The target was a DNA primase/polymerase bifunctional N-terminal domain-containing protein from Streptomycetaceae.

Target sequence: MSEWPRDSHHAAAYVTPAGADWLASASACPRSVHTLWAQRPTVPVTLPCGTAFDVVSMDALFGRRVVSRLWTDGPGTGPVATQRGRVMLFAVPGAARRLAALLGWEEWAASAPPLLCYSWGDAVTVPPPYPEETPATEGRWLVAPDVRHPWLPGPEALLWACVRAARAASQLLGRTAVTSTPAVFPG

Starting minibinder: SELTEEEKKIYKVIKEVAEKEVAKGKNVSEILREIFKALIENGFGDYIKKNRENLAAILALVFARKGFDYKEFSKAFDRIYDEIVKLLN

Modelled complex:
């Protein structure tokens, strides 16, 4: 009850100043991140993972199912971005490594699309906080960070959503009698 | 964070107990109580006290595959975990 994450109540279309502060806090030098955005507001920025957030990246179809599970079954999502046909789920620091370890243990790769798990030692490119007026930009925020300390899902919630999304996909594929082998997990 | 050798043993205990109790038609809370009992009997009391988040994730791996409701699992885990830690102190 007291530790339940808040449902995502308003999916912000744009990163707010507080959300930008959160993103910048991933860097050892947040001021440099802000300067880069001020100079080049439409250029994506690369940020390290493992301090302010981890990222789990997945193909668009599977990612939509995972997001749907997090919203339907709980506890909801933190920030979510898309880029080049992938969904990027932002998570508590360390969650992506923990998720990768647990799914590797269960031979996840045999039954589900590959996940790209970014944690300490990795970096991700994030969409710019202020989308340009032109719609040709490929990266965008589906759920933009809008507070200085957004709620982020942990490995428990991500694991649950991924397992449930994969079960649904397997049931559909089982009806066609077609078998495919997914790609290998990183690590 | 790869699973430690201790966590691999914990996972095996959890999986075995869950399989048995699910077959008996037990609910989430009943299954969790049996799991904690088995973990304590196997000497994992210190792990339970020190590794709440990691334990929750291992349990989630097992329970999600069994078709239980996430909110029901999460609430039951929080309540029962607090009870177990009090007993261990």
């Amino acid at each position: 009850m007291s530790e339940w994450p808040r449902d995502s109540h308003h999916a912000a279309a744009y990163v707010t100043p507080a959300g930008a502060d959160w993103l910048a806090s991933a860097s050892a030098c947040p001021r440099s991140v802000h300067t880069l955005w001020a100079q080049r507001p439409t250029v994506p920025v690369t940020l390290p993972c493992g301090t302010a957030f981890d990222v789990v990246s997945m193909d668009a179809l599977f990612g939509r199912r995972v997001v749907s599970r997090l919203w339907t079954d709980g506890p909801g999502t933190g920030p979510v971005a898309t880029q080049r046909g992938r969904v990027m789920l932002f998570a508590v620091p360390g969650a992506a490594r923990r998720l990768a370890a647990l799914l590797g243990w269960e031979e996840w790769a045999a039954s589900a699309p590959p996940l790209l798990c970014y944690s300490w030692g990795d970096a991700v490119t994030v969409p710019p906080p202020y989308p340009e007026e032109t719609p040709a930009t490929e990266g965008r925020w589906l759920v933009a960070p809008d507070v200085r300390h957004p709620w982020l899902p942990g490995p428990e919630a991500l694991l649950w959503a991924c397992v449930r999304a994969a079960r649904a996909a397997s049931q559909l594929l089982g009806r066609t009698a077609v078998t495919s082998t997914p790609a290998v997990f990183p690590g | 964070s790869e699973l430690t050798e201790e966590e691999k043993k914990i996972y095996k205990v959890i999986k075995e107990v869950a399989e048995k109790e699910v077959a008996k038609g037990k609910n989430v809370s009943e299954i969790l109580r049996e799991i904690f009992k088995a973990l304590i009997e196997n000497g994992f009391g210190d792990y339970i006290k020190k590794n709440r988040e990691n334990l929750a994730a291992i349990l989630a791996l097992v329970f999600a595959r069994k078709g239980f409701d996430y909110k029901e699992f999460s609430k039951a885990f929080d309540r029962i975990y607090d009870e177990i830690v009090k007993l261990l102190n």

All structures and binding outcomes here were computed rather than measured.

## Mutant 1

The variant with Glu7 to Arg and Lys15 to Gly showed greatly reduced predicted binding. In the binder's first helix, Glu7 had formed a salt bridge with target Arg98, while Lys15 had no stable contact. The mutant could not be placed reliably. Arginine may have repelled Arg98, and glycine may have weakened the helix.

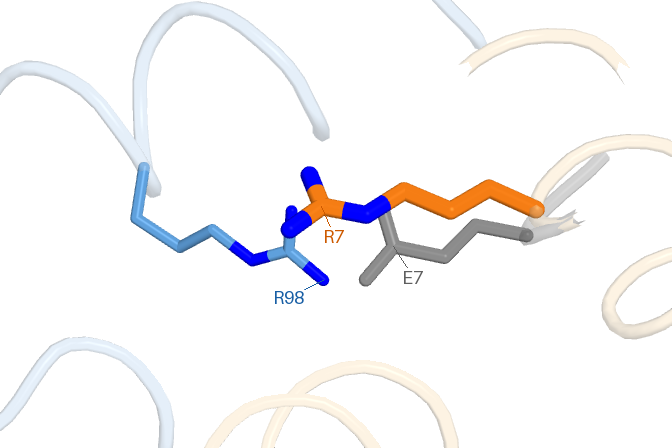
Glu7 to Arg, overlaid on the earlier pose near target Arg98, with the old side chain gray, the new one orange and the target blue. These views use one predicted model apiece and draw its polar contacts as dashes; the text counts only contacts that most of the models share.

## Mutant 2

The computed call for Ala56 to Asn with Tyr70 to Met was a large loss. Ala56, in helix 4, had only grazed target Glu156. Tyr70, in helix 5, had hydrogen-bonded to that glutamate and lain against target Gly74, Pro75, Ala157 and Trp160. No dependable complex emerged, plausibly because methionine offered neither ring nor hydroxyl.

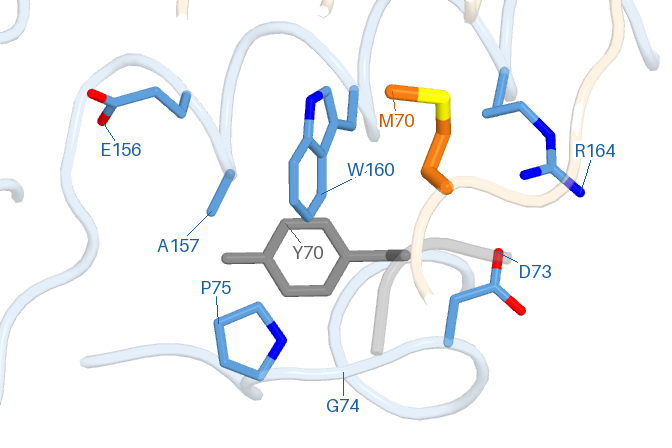
Tyr70 to Met near target Gly74, Pro75, Glu156 and Trp160.

## Mutant 3

The binder was altered by Lys8 to Phe and Asp78 to Lys, and its predicted grip tightened. Position 8 still rested on target Trp105, now with an aromatic ring suited to the indole, while position 78 in helix 5 had no lasting contact either way. Binder Leu3, Tyr11 and Ile58 gained packing against target Arg98, Glu106 and Trp105, respectively. Neither substitution could be credited alone, and both entered the running best.

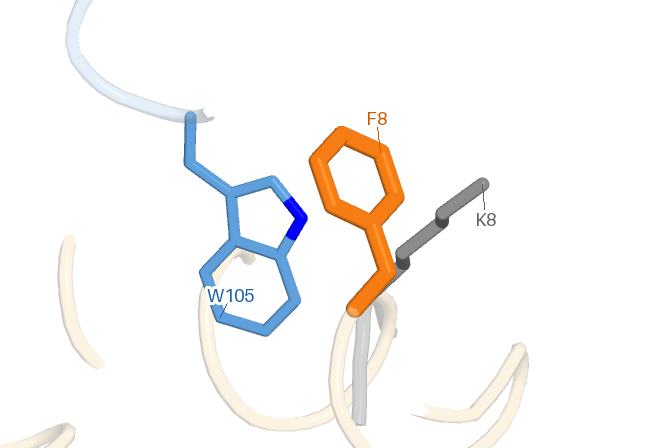
Lys8 to Phe beside target Trp105.

## Mutant 4

The Ala57 to Tyr and Tyr70 to Phe variant showed much weaker modelled binding, with no trustworthy pose. Ala57 had sat against target Pro155, where tyrosine may have been too large. Phenylalanine at position 70 retained a ring but lacked the hydroxyl for bonding to target Glu156.

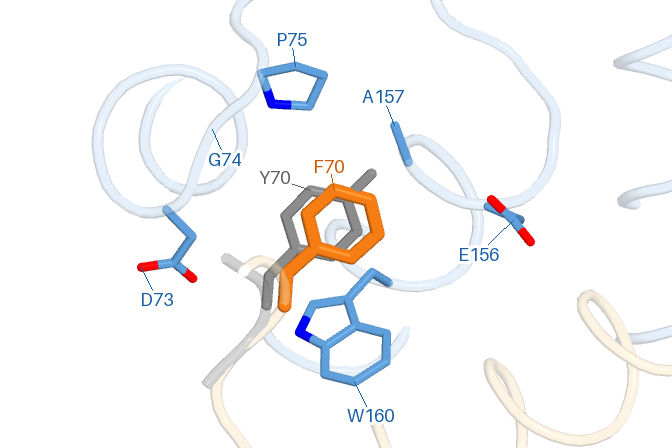
Tyr70 to Phe near target Asp73, Pro75, Glu156 and Trp160.

## Mutant 5

For Phe63 to Trp with Phe68 to His, the prediction was a loss. Position 63 in helix 4 still touched target Trp160. In the following loop, His68 kept the backbone hydrogen bond to target Arg164 but gave up the packing on Trp160. Binder Ala60 also lost Trp160, and Tyr70 lost its bond to target Glu156, suggesting that the larger and more polar rings fitted this surface less well.

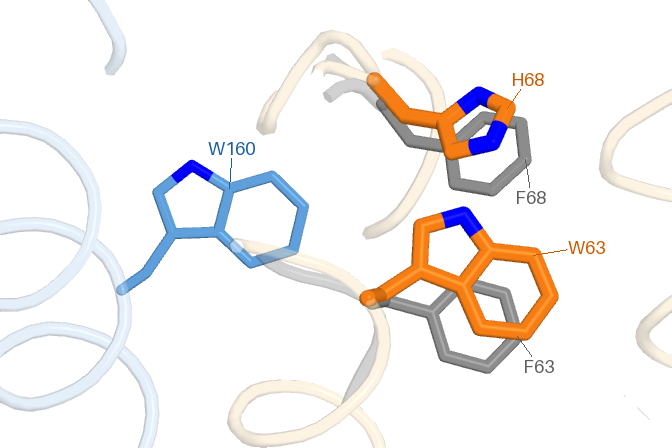
Phe63 to Trp and Phe68 to His around target Trp160.

## Mutant 6

Changing Tyr11 to Phe and Ala60 to Val loosened the predicted grip sharply. Phe11 stayed against target Trp105 but lost tyrosine's hydrogen bond and packing with target Glu106. Val60 added target Leu159 to alanine's partners, Glu156 and Trp160, yet binder Tyr70 came away from target Asp73 and Glu156. The branched valine may have crowded the interface.

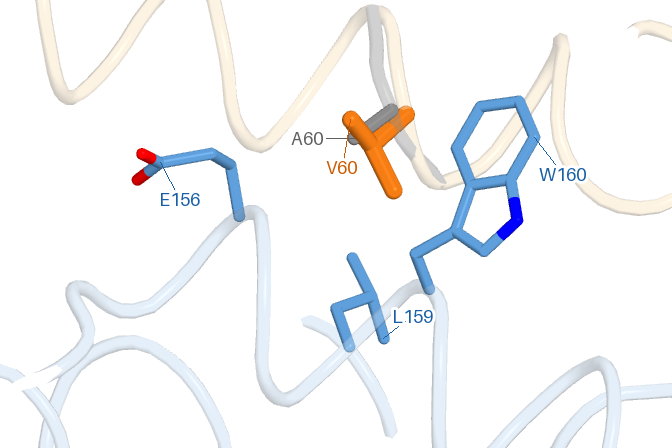
Ala60 to Val among target Glu156, Leu159 and Trp160.

## Mutant 7

The variant pairing Ala60 to Val with Phe73 to Met showed far poorer predicted binding. Phe73 in helix 5 had leaned on target Glu156 and Trp160, whereas methionine held neither. Val60 again reached target Leu159, and binder Tyr70 lost the same contacts as before. That repetition pointed to valine as the likely cause of the tyrosine's disturbance.

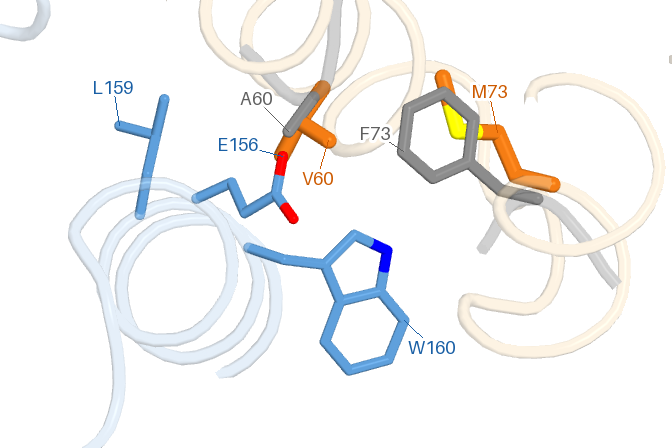
Ala60 to Val and Phe73 to Met near target Glu156, Leu159 and Trp160.

## Mutant 8

The computed verdict on Asn54 to Gln with Ala64 to Phe was a heavy loss. Along helix 4, Asn54 had hydrogen-bonded to target Arg98, and Ala64 had nestled against target Trp160 and Val163. The mutant's placement was uncertain, but a phenyl ring probably overfilled the space of a methyl group. The longer glutamine may also have contributed.

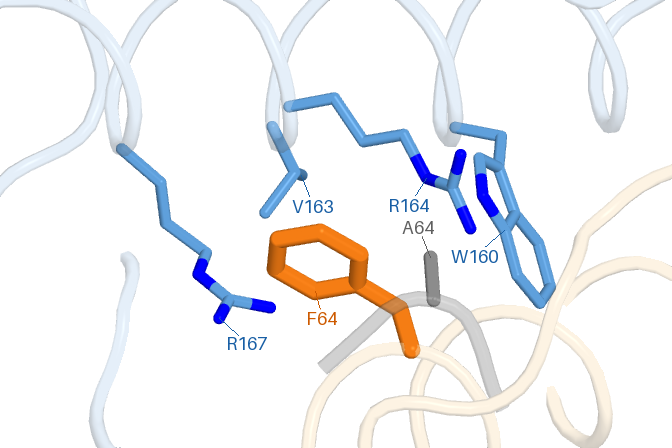
Ala64 to Phe near target Trp160, Val163, Arg164 and Arg167.

## Mutant 9

With Glu53 changed to Val and Leu61 to Phe, both in helix 4, the modelled grip tightened. Glu53 had put a negative charge near target Glu156; valine removed it and met target Pro155. Leu61 had touched target Leu102, Glu106 and Leu159, and phenylalanine kept both leucines while trading the glutamate for Leu103 and Val163.

Less repulsion, fuller hydrophobic packing or both apparently outweighed the contacts lost between binder Ile58 and target Trp105 and between binder Phe73 and target Glu156. Both substitutions joined the running best.

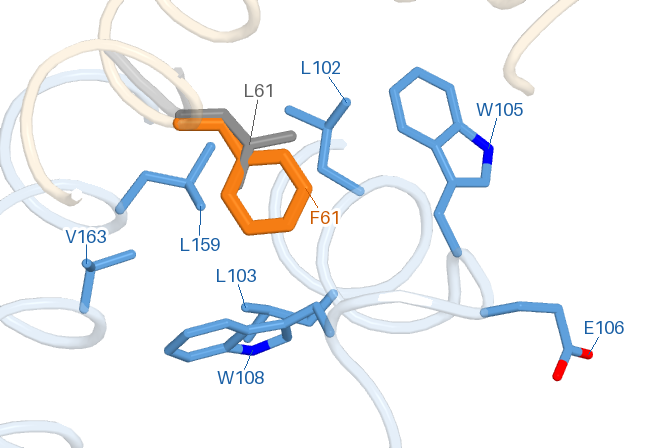
Leu61 to Phe among target Leu102, Leu103, Glu106, Leu159 and Val163.

## Mutant 10

The Arg65 to Lys and Ser74 to Met variant showed essentially unchanged predicted binding. Arg65 in helix 4 had lain against target Trp108 and made a backbone hydrogen bond to target Arg167. Lysine instead packed against Arg167 and formed a salt bridge with target Glu106, while Met74 reached target Glu156, which serine had not. Gains and losses seemed to cancel, and neither substitution was kept.

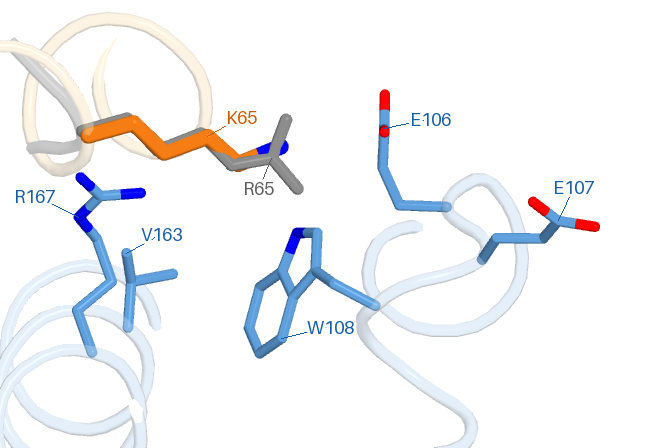
Arg65 to Lys near target Glu106, Trp108 and Arg167.

## Mutant 11

The predicted call for Ile14 to Val with Arg65 to Lys was no real change. Neither residue at position 14 engaged the target consistently. Lys65 kept the backbone bond to target Arg167 and again exchanged target Trp108 for the Glu106 salt bridge, apparently an even trade. The running best stood.

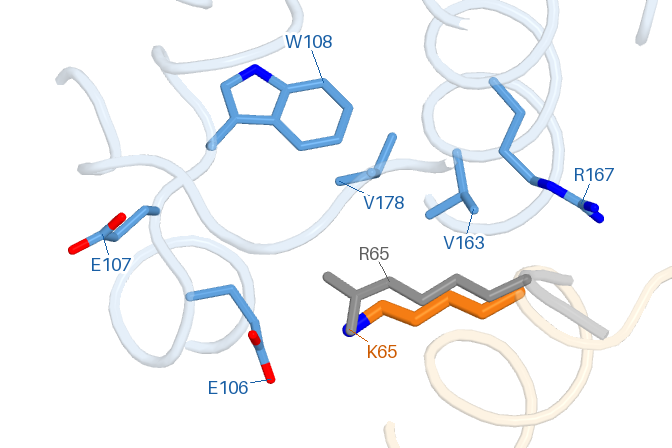
Arg65 to Lys with target Glu106, Trp108, Arg167 and Val178.

## Mutant 12

Altering Phe8 to Lys and Gly45 to Ser left the expected grip about as it was, and neither was adopted. Lysine still lay on target Trp105, and position 45 in helix 3 remained outside the interface. Binder Ile58 gained contact with target Leu102, and Arg65 a salt bridge to target Glu106. The ring at position 8 thus seemed dispensable in this background.

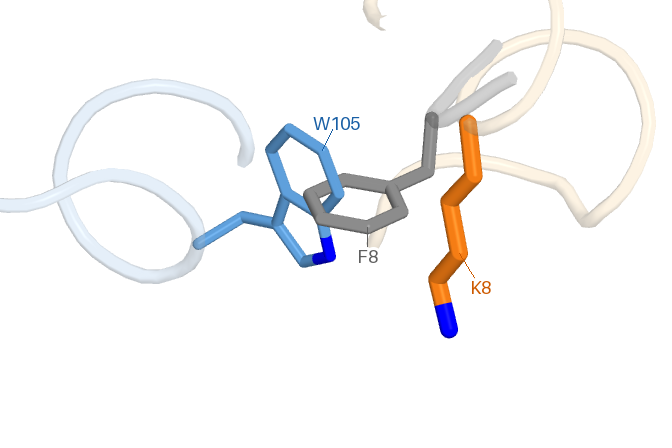
Phe8 to Lys beside target Trp105.

## Mutant 13

The Lys71 to Gly and Phe73 to Lys variant showed a steep fall in computed binding. Lys71 had rested on target Asp73, which glycine scarcely reached. Binder Lys73 kept contact with target Trp160 and added a salt bridge to target Glu156, but binder Phe68 lost Trp160. The new ion pair apparently could not offset a disrupted aromatic cluster, a more flexible helix 5, or both.

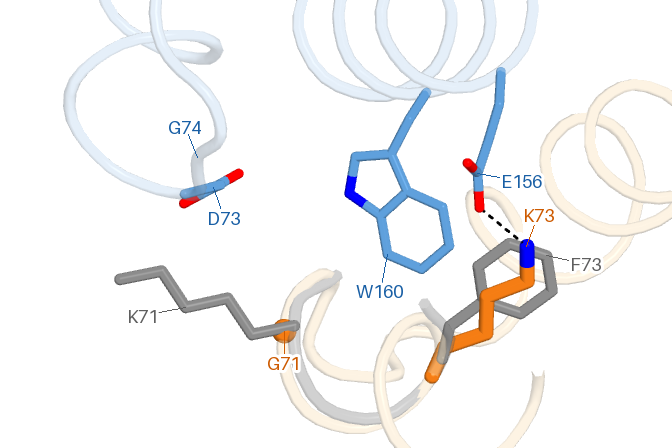
Lys71 to Gly and Phe73 to Lys near target Asp73, Gly74, Glu156 and Trp160.

## Mutant 14

For Tyr70 to Trp with Phe73 to Trp, the modelled result was a loss. Trp70 covered tyrosine's patch but touched target Glu156 without hydrogen-bonding to it, and Trp73 stayed on target Trp160. Binder Arg65 gained target Val163, while Ala64 lost its backbone bond to target Arg164. The larger rings seemed to preserve packing at the expense of polar geometry.

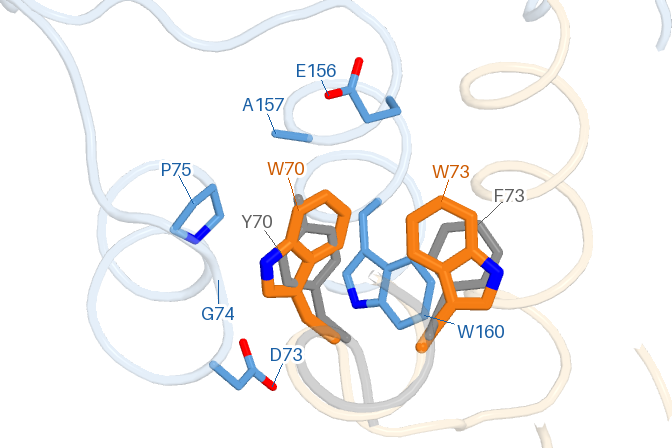
Tyr70 to Trp and Phe73 to Trp near target Pro75, Glu156 and Trp160.

## Mutant 15

The binder received Phe8 to Lys and Ile84 to Val, and its predicted grip stayed much the same, so the running best was retained. Position 84 had no persistent contact before or after, and binder Ile58 again reached target Leu102. Lys8 kept the contact with target Trp105, its long aliphatic stem perhaps serving as well as a ring.

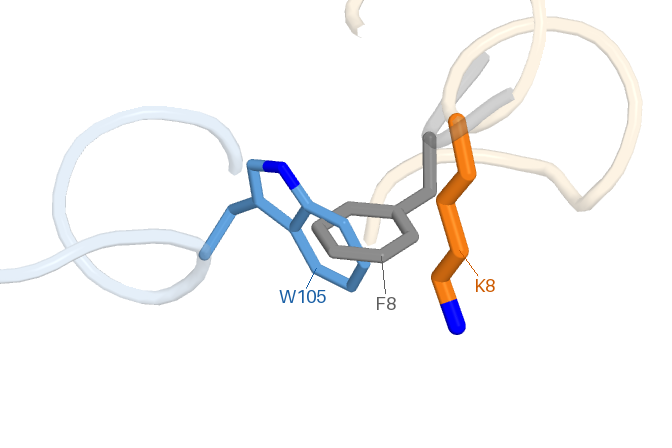
Phe8 to Lys next to target Trp105.

## Mutant 16

The computed call for Glu2 to Ser with Asp69 to Glu was no appreciable change. Serine dropped a glancing contact with target Arg98, while Glu69 brushed target Arg164 as well as the Trp160 that aspartate had skimmed. Both loop positions were probably too peripheral to matter, and neither substitution was carried forward.

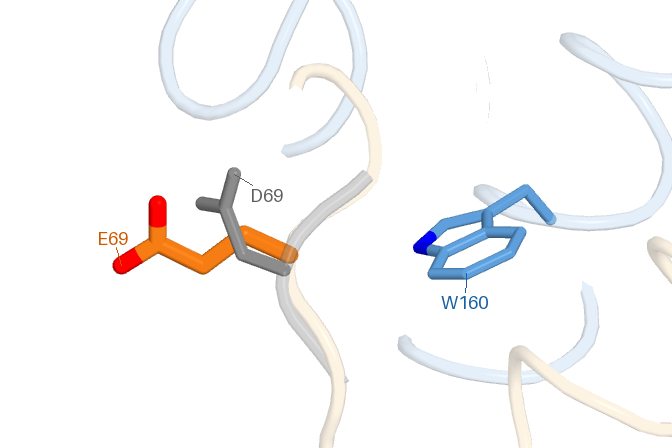
Asp69 to Glu near target Trp160.

## Mutant 17

The Ala64 to Met and Lys71 to Asn variant showed severely reduced predicted binding and could not be positioned with confidence. Ala64 had fitted against target Trp160 and Val163 with a backbone bond to Arg164, and Lys71 had contacted target Asp73. As in mutant 8, bulk at position 64 was the likely problem, although it was never tested alone.

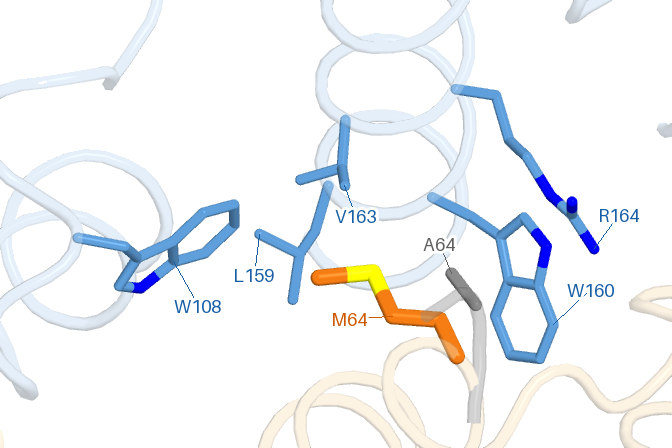
Ala64 to Met among target Trp108, Leu159, Trp160, Val163 and Arg164.

## What the predictions favored

The overall best was mutant 9, carrying Lys8 to Phe, Glu53 to Val, Leu61 to Phe and Asp78 to Lys. It was predicted to bind far better than the starting design, with a confidently modelled interface.

Final sequence: SELTEEEFKIYKVIKEVAEKEVAKGKNVSEILREIFKALIENGFGDYIKKNRVNLAAILAFVFARKGFDYKEFSKAFKRIYDEIVKLLN

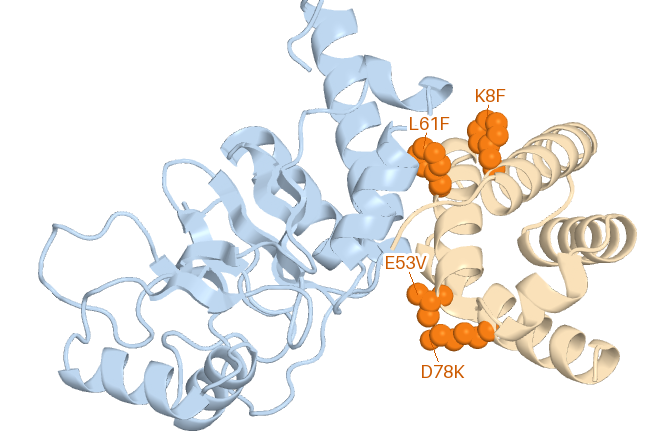
The final complex, with the target pale blue, the binder pale orange and side chains that differ from the start as orange spheres.

The predictions favored hydrophobic side chains of carefully matched size on helices 4 and 5. Binder Phe61 occupied the target's leucine-rich patch, uncharged Val53 met target Pro155, and binder Phe63, Phe68 and Phe73 gathered around target Trp160. Position 70 did best as tyrosine, combining broad packing with a hydrogen bond to target Glu156. Small alanines at 57, 60 and 64 appeared to let helix 4 sit close.

On the other flank, binder Glu7 and Asn54 supplied polar partners for target Arg98, while binder Leu3, Phe8 and Tyr11 covered target Trp105. Positions 8 and 65 both tolerated lysine.

Because substitutions came in pairs, these individual preferences remained inferences. With that caveat, the predictions argued against enlarging the interface alanines, replacing Tyr70 or the phenylalanines around target Trp160, introducing glycine into helices, and placing like charges beside target Arg98 or Glu156.